The binder covers a patch of helices, loops and strands on an ASCH domain-containing protein from Nostocales, where nonpolar side chains lie alongside polar and acidic ones.

Target sequence: MTTTIIKAISLHEPWATFIPMGLKKYETRSWYTSYRGQLLICAAKKISTSQKSTHNYLINKYQQLITQTDNYLEWQDLPFGCAVALVDLTACIKMTPQFINQQPETEIDTGDWKPGRFAWQLDNIRPIVPPMRVIGKQGLFNVEVDLSDYGLEAVA

The binder is a nanobody with this starting sequence: QVQLVESGGALVQPGGSLRLSCAASGFTSRVYIMRWYRQAPGKEREWVAGILNFLNKIKYEDSVKGRFTISRDDARNTVYLQMNSLKPEDTAVYYCAKQALNLAIPGPDYWGQGTQVTVSS

Here is the predicted structure of the unmutated complex.
Amino acid sequence: MTTTIIKAISLHEPWATFIPMGLKKYETRSWYTSYRGQLLICAAKKISTSQKSTHNYLINKYQQLITQTDNYLEWQDLPFGCAVALVDLTACIKMTPQFINQQPETEIDTGDWKPGRFAWQLDNIRPIVPPMRVIGKQGLFNVEVDLSDYGLEAVA
Amino acid sequence: QVQLVESGGALVQPGGSLRLSCAASGFTSRVYIMRWYRQAPGKEREWVAGILNFLNKIKYEDSVKGRFTISRDDARNTVYLQMNSLKPEDTAVYYCAKQALNLAIPGPDYWGQGTQVTVSS
């Protein structure tokens, strides 16, 4: 058993799951980071009625483009408290009005896009299937993981 | 290039069982829904079952619930449809399809060629 310590960040659902689903490629934050490298995306355990309402709205809005018959991403089935994707954090971009105006509706709908905030560019999105239980923390935090059973290599 | 190849279709008697396979080849490491559809002569193609690999979430069309079971084997890149308690109305060409969760492409983006299932005495 070989584990590696990598950086992680927690997002509330539904935004965490929208990353491995391909709907969301930027994480929006009020703070800058100089960190670049692998980043484990974790779904926070927090549940609220506003999160559920947003989830249902977005799934219905985009369900016609992804699936025509059923909602496979029901609110109660979301992987709260789990790691959902391994990504590469490749840029941290200060938002300008021009940058925001270039973003597709899908990114605008899945982030908090305001001048002066930061867009964390997430590349090489590799879903963790099935999601792996992880205890999350605020901000960037360290997680000891072994992702070899997922066919993934965690690199510090 | 993703390719989907169905197999396992046969002639069976009512009440019998059959296992269909859908072998995928090519690059398939992303999140997706694998689906089974069927098309009887003179009818439109209808959805039968689906599985989202990310959450292992499974859904069935009502007329097959309790009789059909979808499953997957990631090591072999294969999805199965176990069909039990077969009825004459299950007679159809069965297709597997892959649907990427891609906002630009509605519905399945890859289809197999189909495998014939015939249920008759």

Numbering runs sequentially along each chain, without an antibody scheme, and CDR1, CDR2 and CDR3 are the nanobody's binding loops. All structures and binding outcomes here are computed predictions, not measurements. Each step alters the best design so far, called the reference, and is compared with it.

## Step 1: Positions 52, 54 and 107

What do Leu52Thr, Phe54Arg and Gly107Val do together? Predicted affinity decreases sharply, and no reliable pose emerges. In the reference, CDR2 Leu52 rests on target Tyr72 and Leu73, while binder Phe54 sits among target Pro20, Met21, Pro79, Val84 and Pro131. Burying arginine's charge there is probably costly, though the three effects cannot be separated.

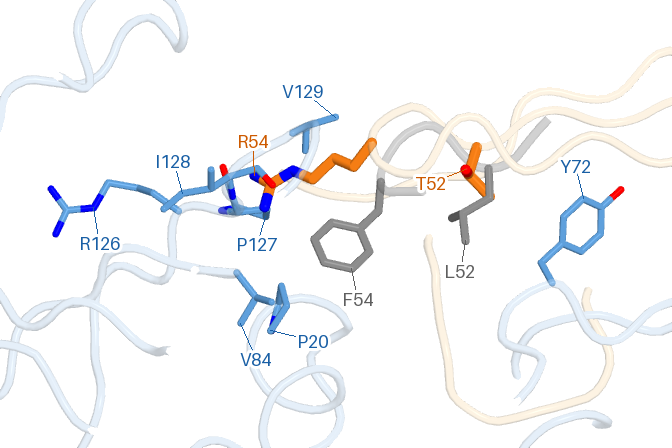
Phe54Arg and Leu52Thr are overlaid on the reference pose near target Pro20, Tyr72 and Val84, with old side chains gray, new ones orange and target residues blue. Dashes in these pictures mark polar contacts in a single prediction; a bond that most other predictions lack is treated as absent in the text.

## Step 2: Position 59

How does Lys59Phe in CDR2 fare? It is predicted to be very harmful, leaving the binder's placement uncertain. The lysine lies against target Asp70 and Tyr72 and forms a salt bridge with Glu74, a pairing that an uncharged ring cannot supply.

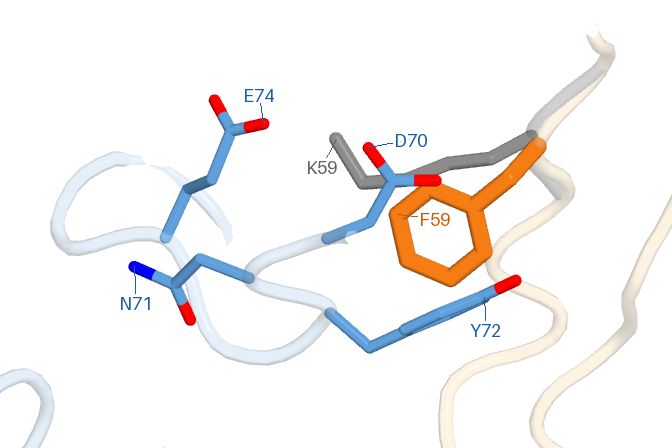
Lys59Phe is overlaid on the reference pose beside target Asp70, Tyr72 and Glu74.

## Step 3: Leucine at 59

What about Lys59Leu? Predicted binding is greatly reduced, again without a dependable pose. Leucine is smaller than phenylalanine but also uncharged, which suggests that the trouble goes beyond ring bulk. The starting design remains the reference.

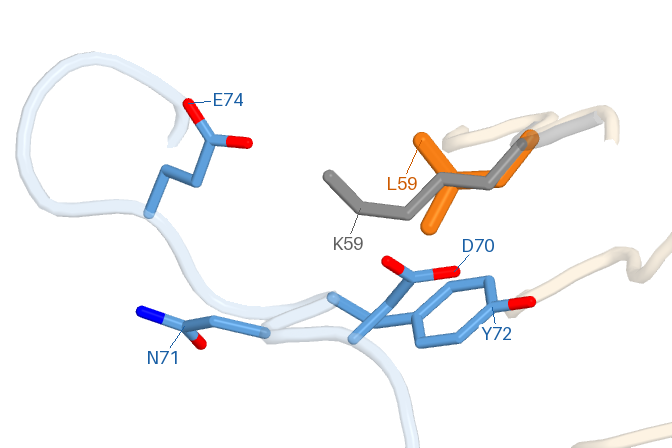
Lys59Leu is laid onto the reference pose near target Asp70, Tyr72 and Glu74.

## Step 4: Position 103

What follows from Leu103Trp in CDR3? Predicted affinity increases, and this variant becomes the reference. Leucine touches target Leu23, Tyr62 and Leu65; tryptophan keeps the first two, and binder Arg30 gains contact with target Leu152. The broad ring may suit this nonpolar patch, although the contacts do not clearly explain the gain.

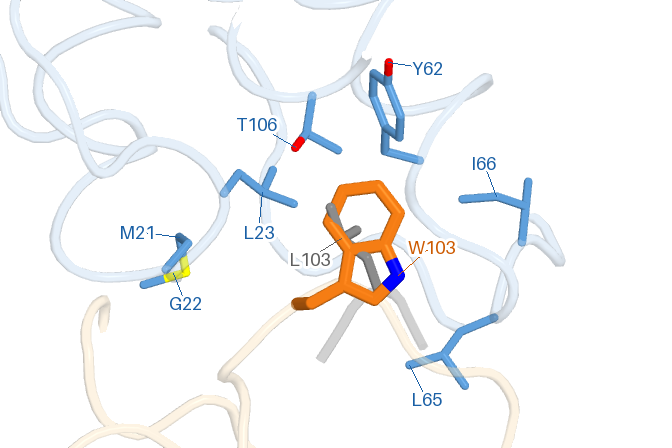
Leu103Trp appears with target Leu23, Tyr62 and Leu65.

## Step 5: Serine at 59

How does Lys59Ser compare? It is predicted to impair binding severely, and the complex cannot be modelled with confidence. Here the lysine hydrogen-bonds to the backbone of target Asn71 as well as pairing with Glu74. Aromatic, aliphatic and small polar replacements all fare badly, so lysine's charge and reach probably matter.

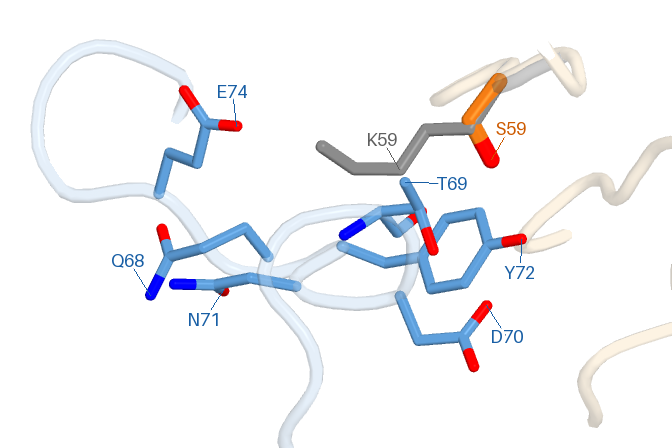
Lys59Ser is overlaid on the reference pose beside target Asn71 and Glu74.

## Step 6: Position 52

What does Leu52Met do in CDR2? Predicted binding is essentially unchanged, so the reference keeps leucine. Both side chains lie against target Tyr72 and Leu73, and their similar size and nonpolar character probably let them do the same job.

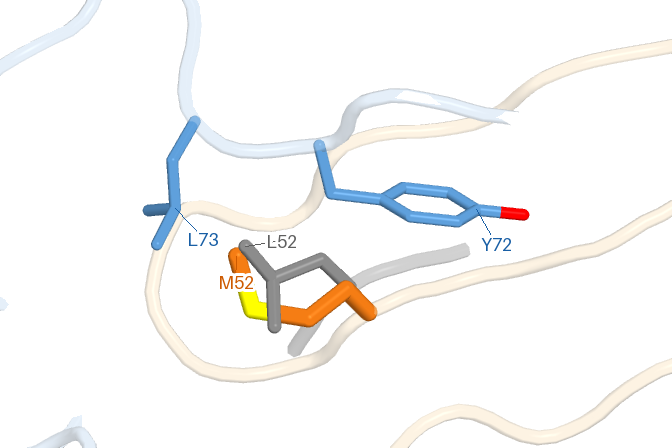
Leu52Met is shown with target Tyr72 and Leu73.

## Step 7: Position 101

What is the effect of Leu101Ile in CDR3? The substitution is predicted to be beneficial and is carried forward. Leucine only grazes target Pro20 and Met21, whereas isoleucine settles against Met21. Branching nearer the backbone may position the side chain better. Elsewhere, binder Leu55 gains contact with target Leu73, while binder Arg35 loses a salt bridge to target Asp70.

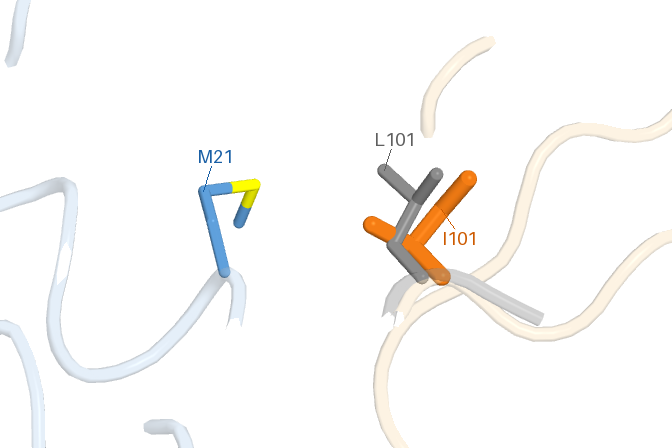
Leu101Ile appears beside target Met21.

## Step 8: Positions 30, 35 and 57

What happens with Arg30Glu and Arg35Phe in CDR1, plus Lys57Ser in CDR2? Predicted affinity decreases steeply, with no trustworthy pose. In the reference, Arg30 hydrogen-bonds to the target backbone at Pro127 and Tyr150, and binder Lys57 forms a salt bridge with target Asp77. Glutamate cannot donate those hydrogen bonds and serine lacks the charge, so either could contribute. Binder Arg35 has little contact to lose, but its replacement cannot be ruled out.

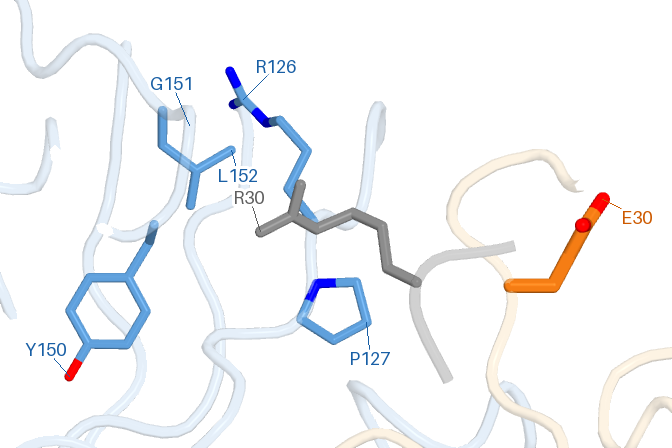
Arg30Glu is laid onto the reference pose near target Pro127, Tyr150 and Leu152.

## Step 9: Position 33

How does Ile33Val in CDR1 fare? It is predicted to be neutral, and isoleucine stays. Valine, one carbon smaller, keeps contact with target Tyr72 but no longer reaches Thr67, suggesting that the latter contact adds little.

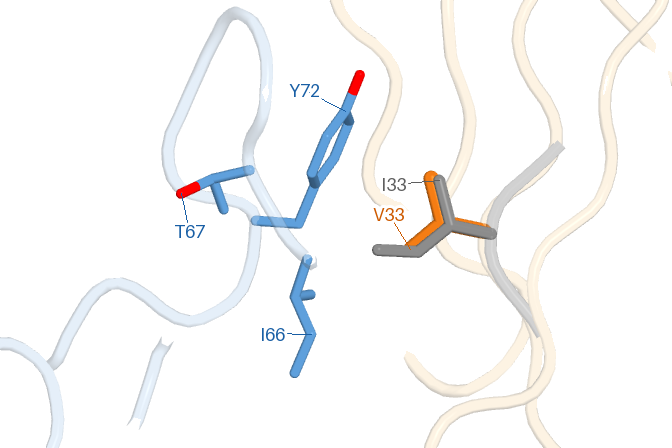
Ile33Val is shown with target Thr67 and Tyr72.

## Step 10: Positions 30, 35 and 99

What comes of combining Arg30Gly, Arg35Met and Gln99Trp? Predicted binding is reduced, and the reference stands. Glycine gives up the hydrogen bonds to target Pro127 and Tyr150, and methionine, like the arginine it replaces, only brushes the target. The new CDR3 tryptophan rests on target Ile66 and Thr67, but CDR2 loses contacts with target Met21 and Leu73. The losses may together outweigh the added packing.

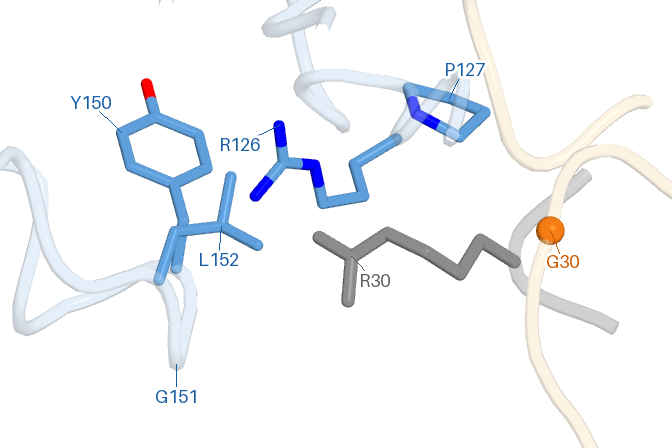
Arg30Gly appears with target Pro127, Tyr150 and Leu152.

## Step 11: Positions 33, 54 and 106

What do Ile33Gln, Phe54Leu and Pro106Glu, one in each loop, do together? They are predicted to be highly deleterious and yield no convincing pose. Polar side chains replace the isoleucine on target Thr67 and Tyr72 and the proline on target Leu65 and Ile66, while the pocket around target Pro20 loses its ring. Any of these could disrupt nonpolar packing.

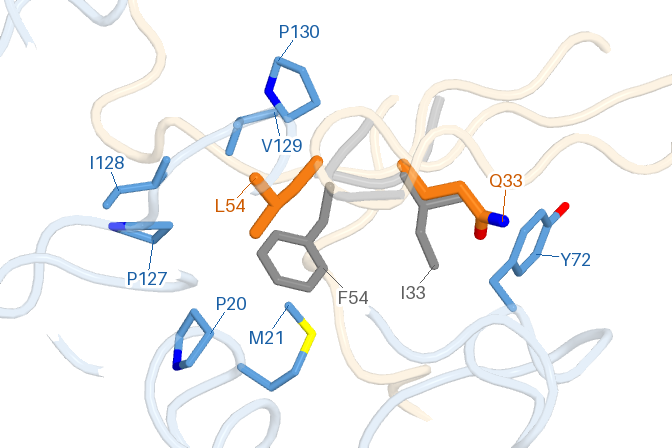
Phe54Leu and Ile33Gln are overlaid on the reference pose near target Pro20, Met21 and Tyr72.

## Step 12: Positions 99, 103 and 107

How does CDR3 respond to Gln99Glu, Trp103Leu and Gly107Pro? Predicted binding is improved, and all three enter the reference. Where glutamine skims target Ile66, glutamate hydrogen-bonds to target Gln64, which also gains contacts with binder Ala100 and Ile101. Binder Arg35 adds a hydrogen bond to target Thr67.

The restored leucine keeps tryptophan's contacts with target Phe18, Met21 and Leu23, trading Ile59, Ile66 and Leu73 for Gln64 and Leu65. Proline hardly meets the target but may stiffen the loop. No single substitution can take the credit.

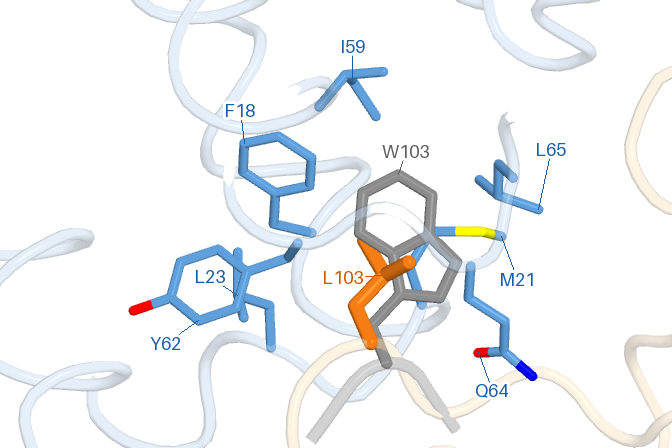
Trp103Leu is shown among target Phe18, Met21, Leu23, Gln64 and Leu65.

## Step 13: Positions 54, 99 and 100

What follows from Phe54Met, Glu99His and Ala100His? The set is predicted to impair binding greatly. Neither CDR3 histidine keeps the earlier hydrogen bond to target Gln64. Methionine stays in the pocket and reaches target Val129, but loses Thr17, Pro79 and Pro131. Either region could account for the decline.

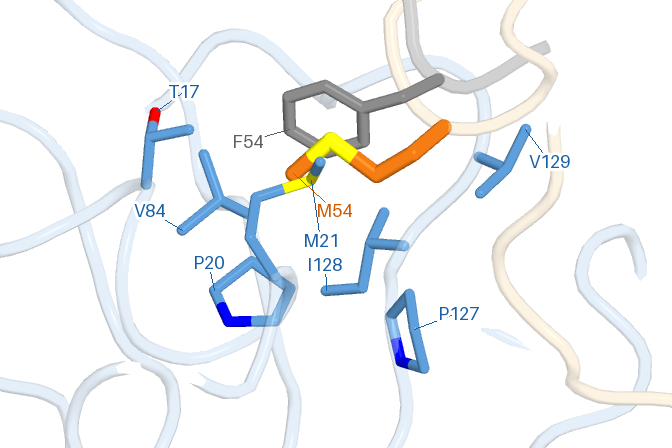
Phe54Met appears with target Thr17, Pro20, Met21, Val84 and Val129.

## Step 14: Valine at 101

What does Ile101Val change? It is predicted to be harmless, though without a gain, so isoleucine remains. Valine loses contact with target Gln64 but keeps Met21 and Leu65. Both side chains branch at the beta carbon, which may preserve the fit.

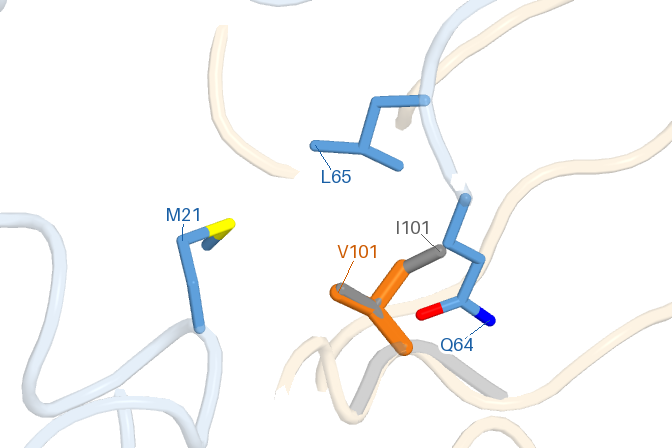
Ile101Val is shown with target Met21, Gln64 and Leu65.

## Step 15: Tyrosine at 103

How does Leu103Tyr compare? Predicted affinity decreases sharply. Tyrosine lies on target Gly22, Leu23 and Thr106, giving up leucine's contacts with Phe18, Met21, Gln64 and Leu65, including the backbone hydrogen bond to Met21. Binder Glu99 also loses its bond to target Gln64. Since tryptophan is tolerated in an earlier reference, tyrosine's hydroxyl or shape, or the altered loop, seems a likelier cause than size alone.

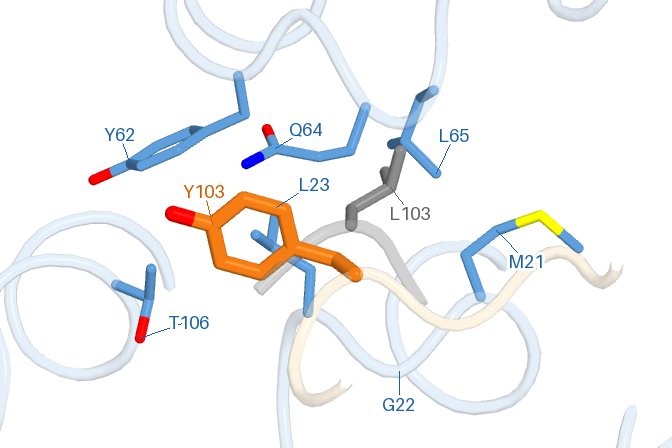
Leu103Tyr appears near target Met21, Gly22, Leu23 and Thr106.

## Step 16: Leucine at 101

What happens with Ile101Leu? This reversal is predicted to be very harmful. Leucine retains target Met21 but exchanges Gln64 and Leu65 for Ile66, and binder Arg35 loses its hydrogen bond to target Thr67. Together with steps 7 and 14, this suggests a preference for beta branching.

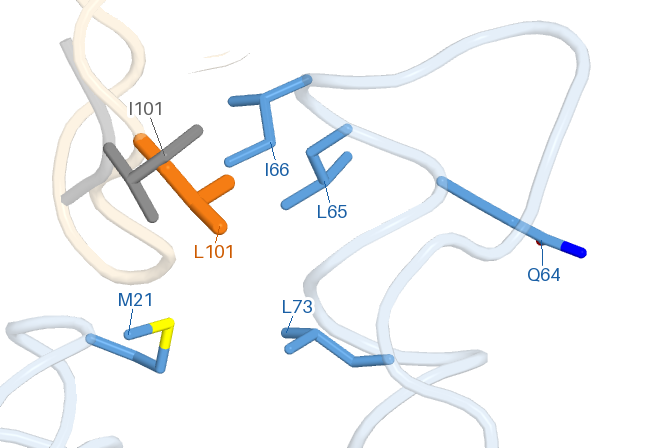
Ile101Leu is shown with target Met21, Gln64, Leu65 and Ile66.

## Step 17: Position 31

What is the effect of Val31Asn in CDR1? Predicted binding is reduced, so valine stays. Asparagine keeps contact with target Pro127 and adds a hydrogen bond to the Pro20 backbone, but loses Met21. CDR3 also loses packing against target Gln64 and Leu65. The new bond probably fails to repay the lost contact and the cost of taking an amide out of water.

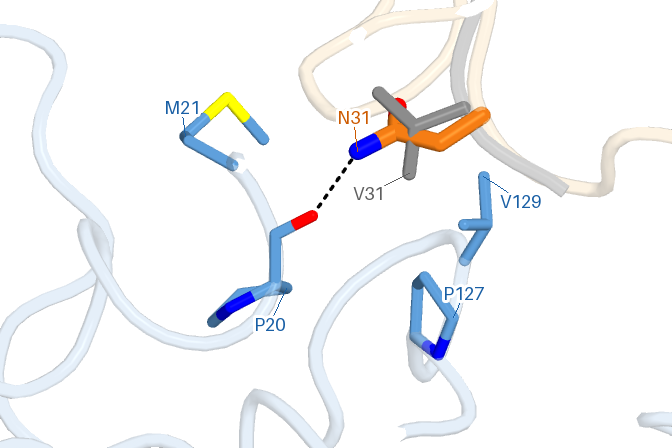
Val31Asn appears with target Pro20, Met21 and Pro127.

## What the predictions favor

The best design comes from step 12. It differs from the start by Gln99Glu, Leu101Ile and Gly107Pro, and its predicted binding is greatly improved.

Final sequence: QVQLVESGGALVQPGGSLRLSCAASGFTSRVYIMRWYRQAPGKEREWVAGILNFLNKIKYEDSVKGRFTISRDDARNTVYLQMNSLKPEDTAVYYCAKEAINLAIPPPDYWGQGTQVTVSS

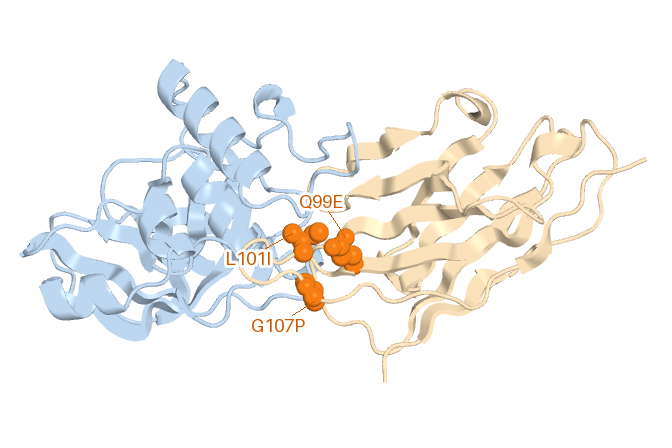
The final complex is shown with the target pale blue, the binder pale orange and side chains that differ from the start as orange spheres.

In CDR2, the predictions favor Lys59 paired with target Glu74, and a nonpolar leucine or methionine at 52 against target Tyr72. They also support binder Phe54 in the proline-rich pocket, binder Lys57 beside target Asp77 and binder Arg30 against the target backbone, although that evidence comes from combined substitutions. CDR1 does well with valine at 31 and isoleucine or valine at 33.

In CDR3, the predictions favor beta-branched isoleucine or valine at 101 against target Met21, and leucine at 103, or tryptophan in the earlier loop. Binder Glu99, Leu103 and Pro107 are favored as a set, with the loop hydrogen-bonding to target Gln64. The choices to avoid in the binder are uncharged replacements at 59, leucine at 101, tyrosine at 103 and asparagine at 31.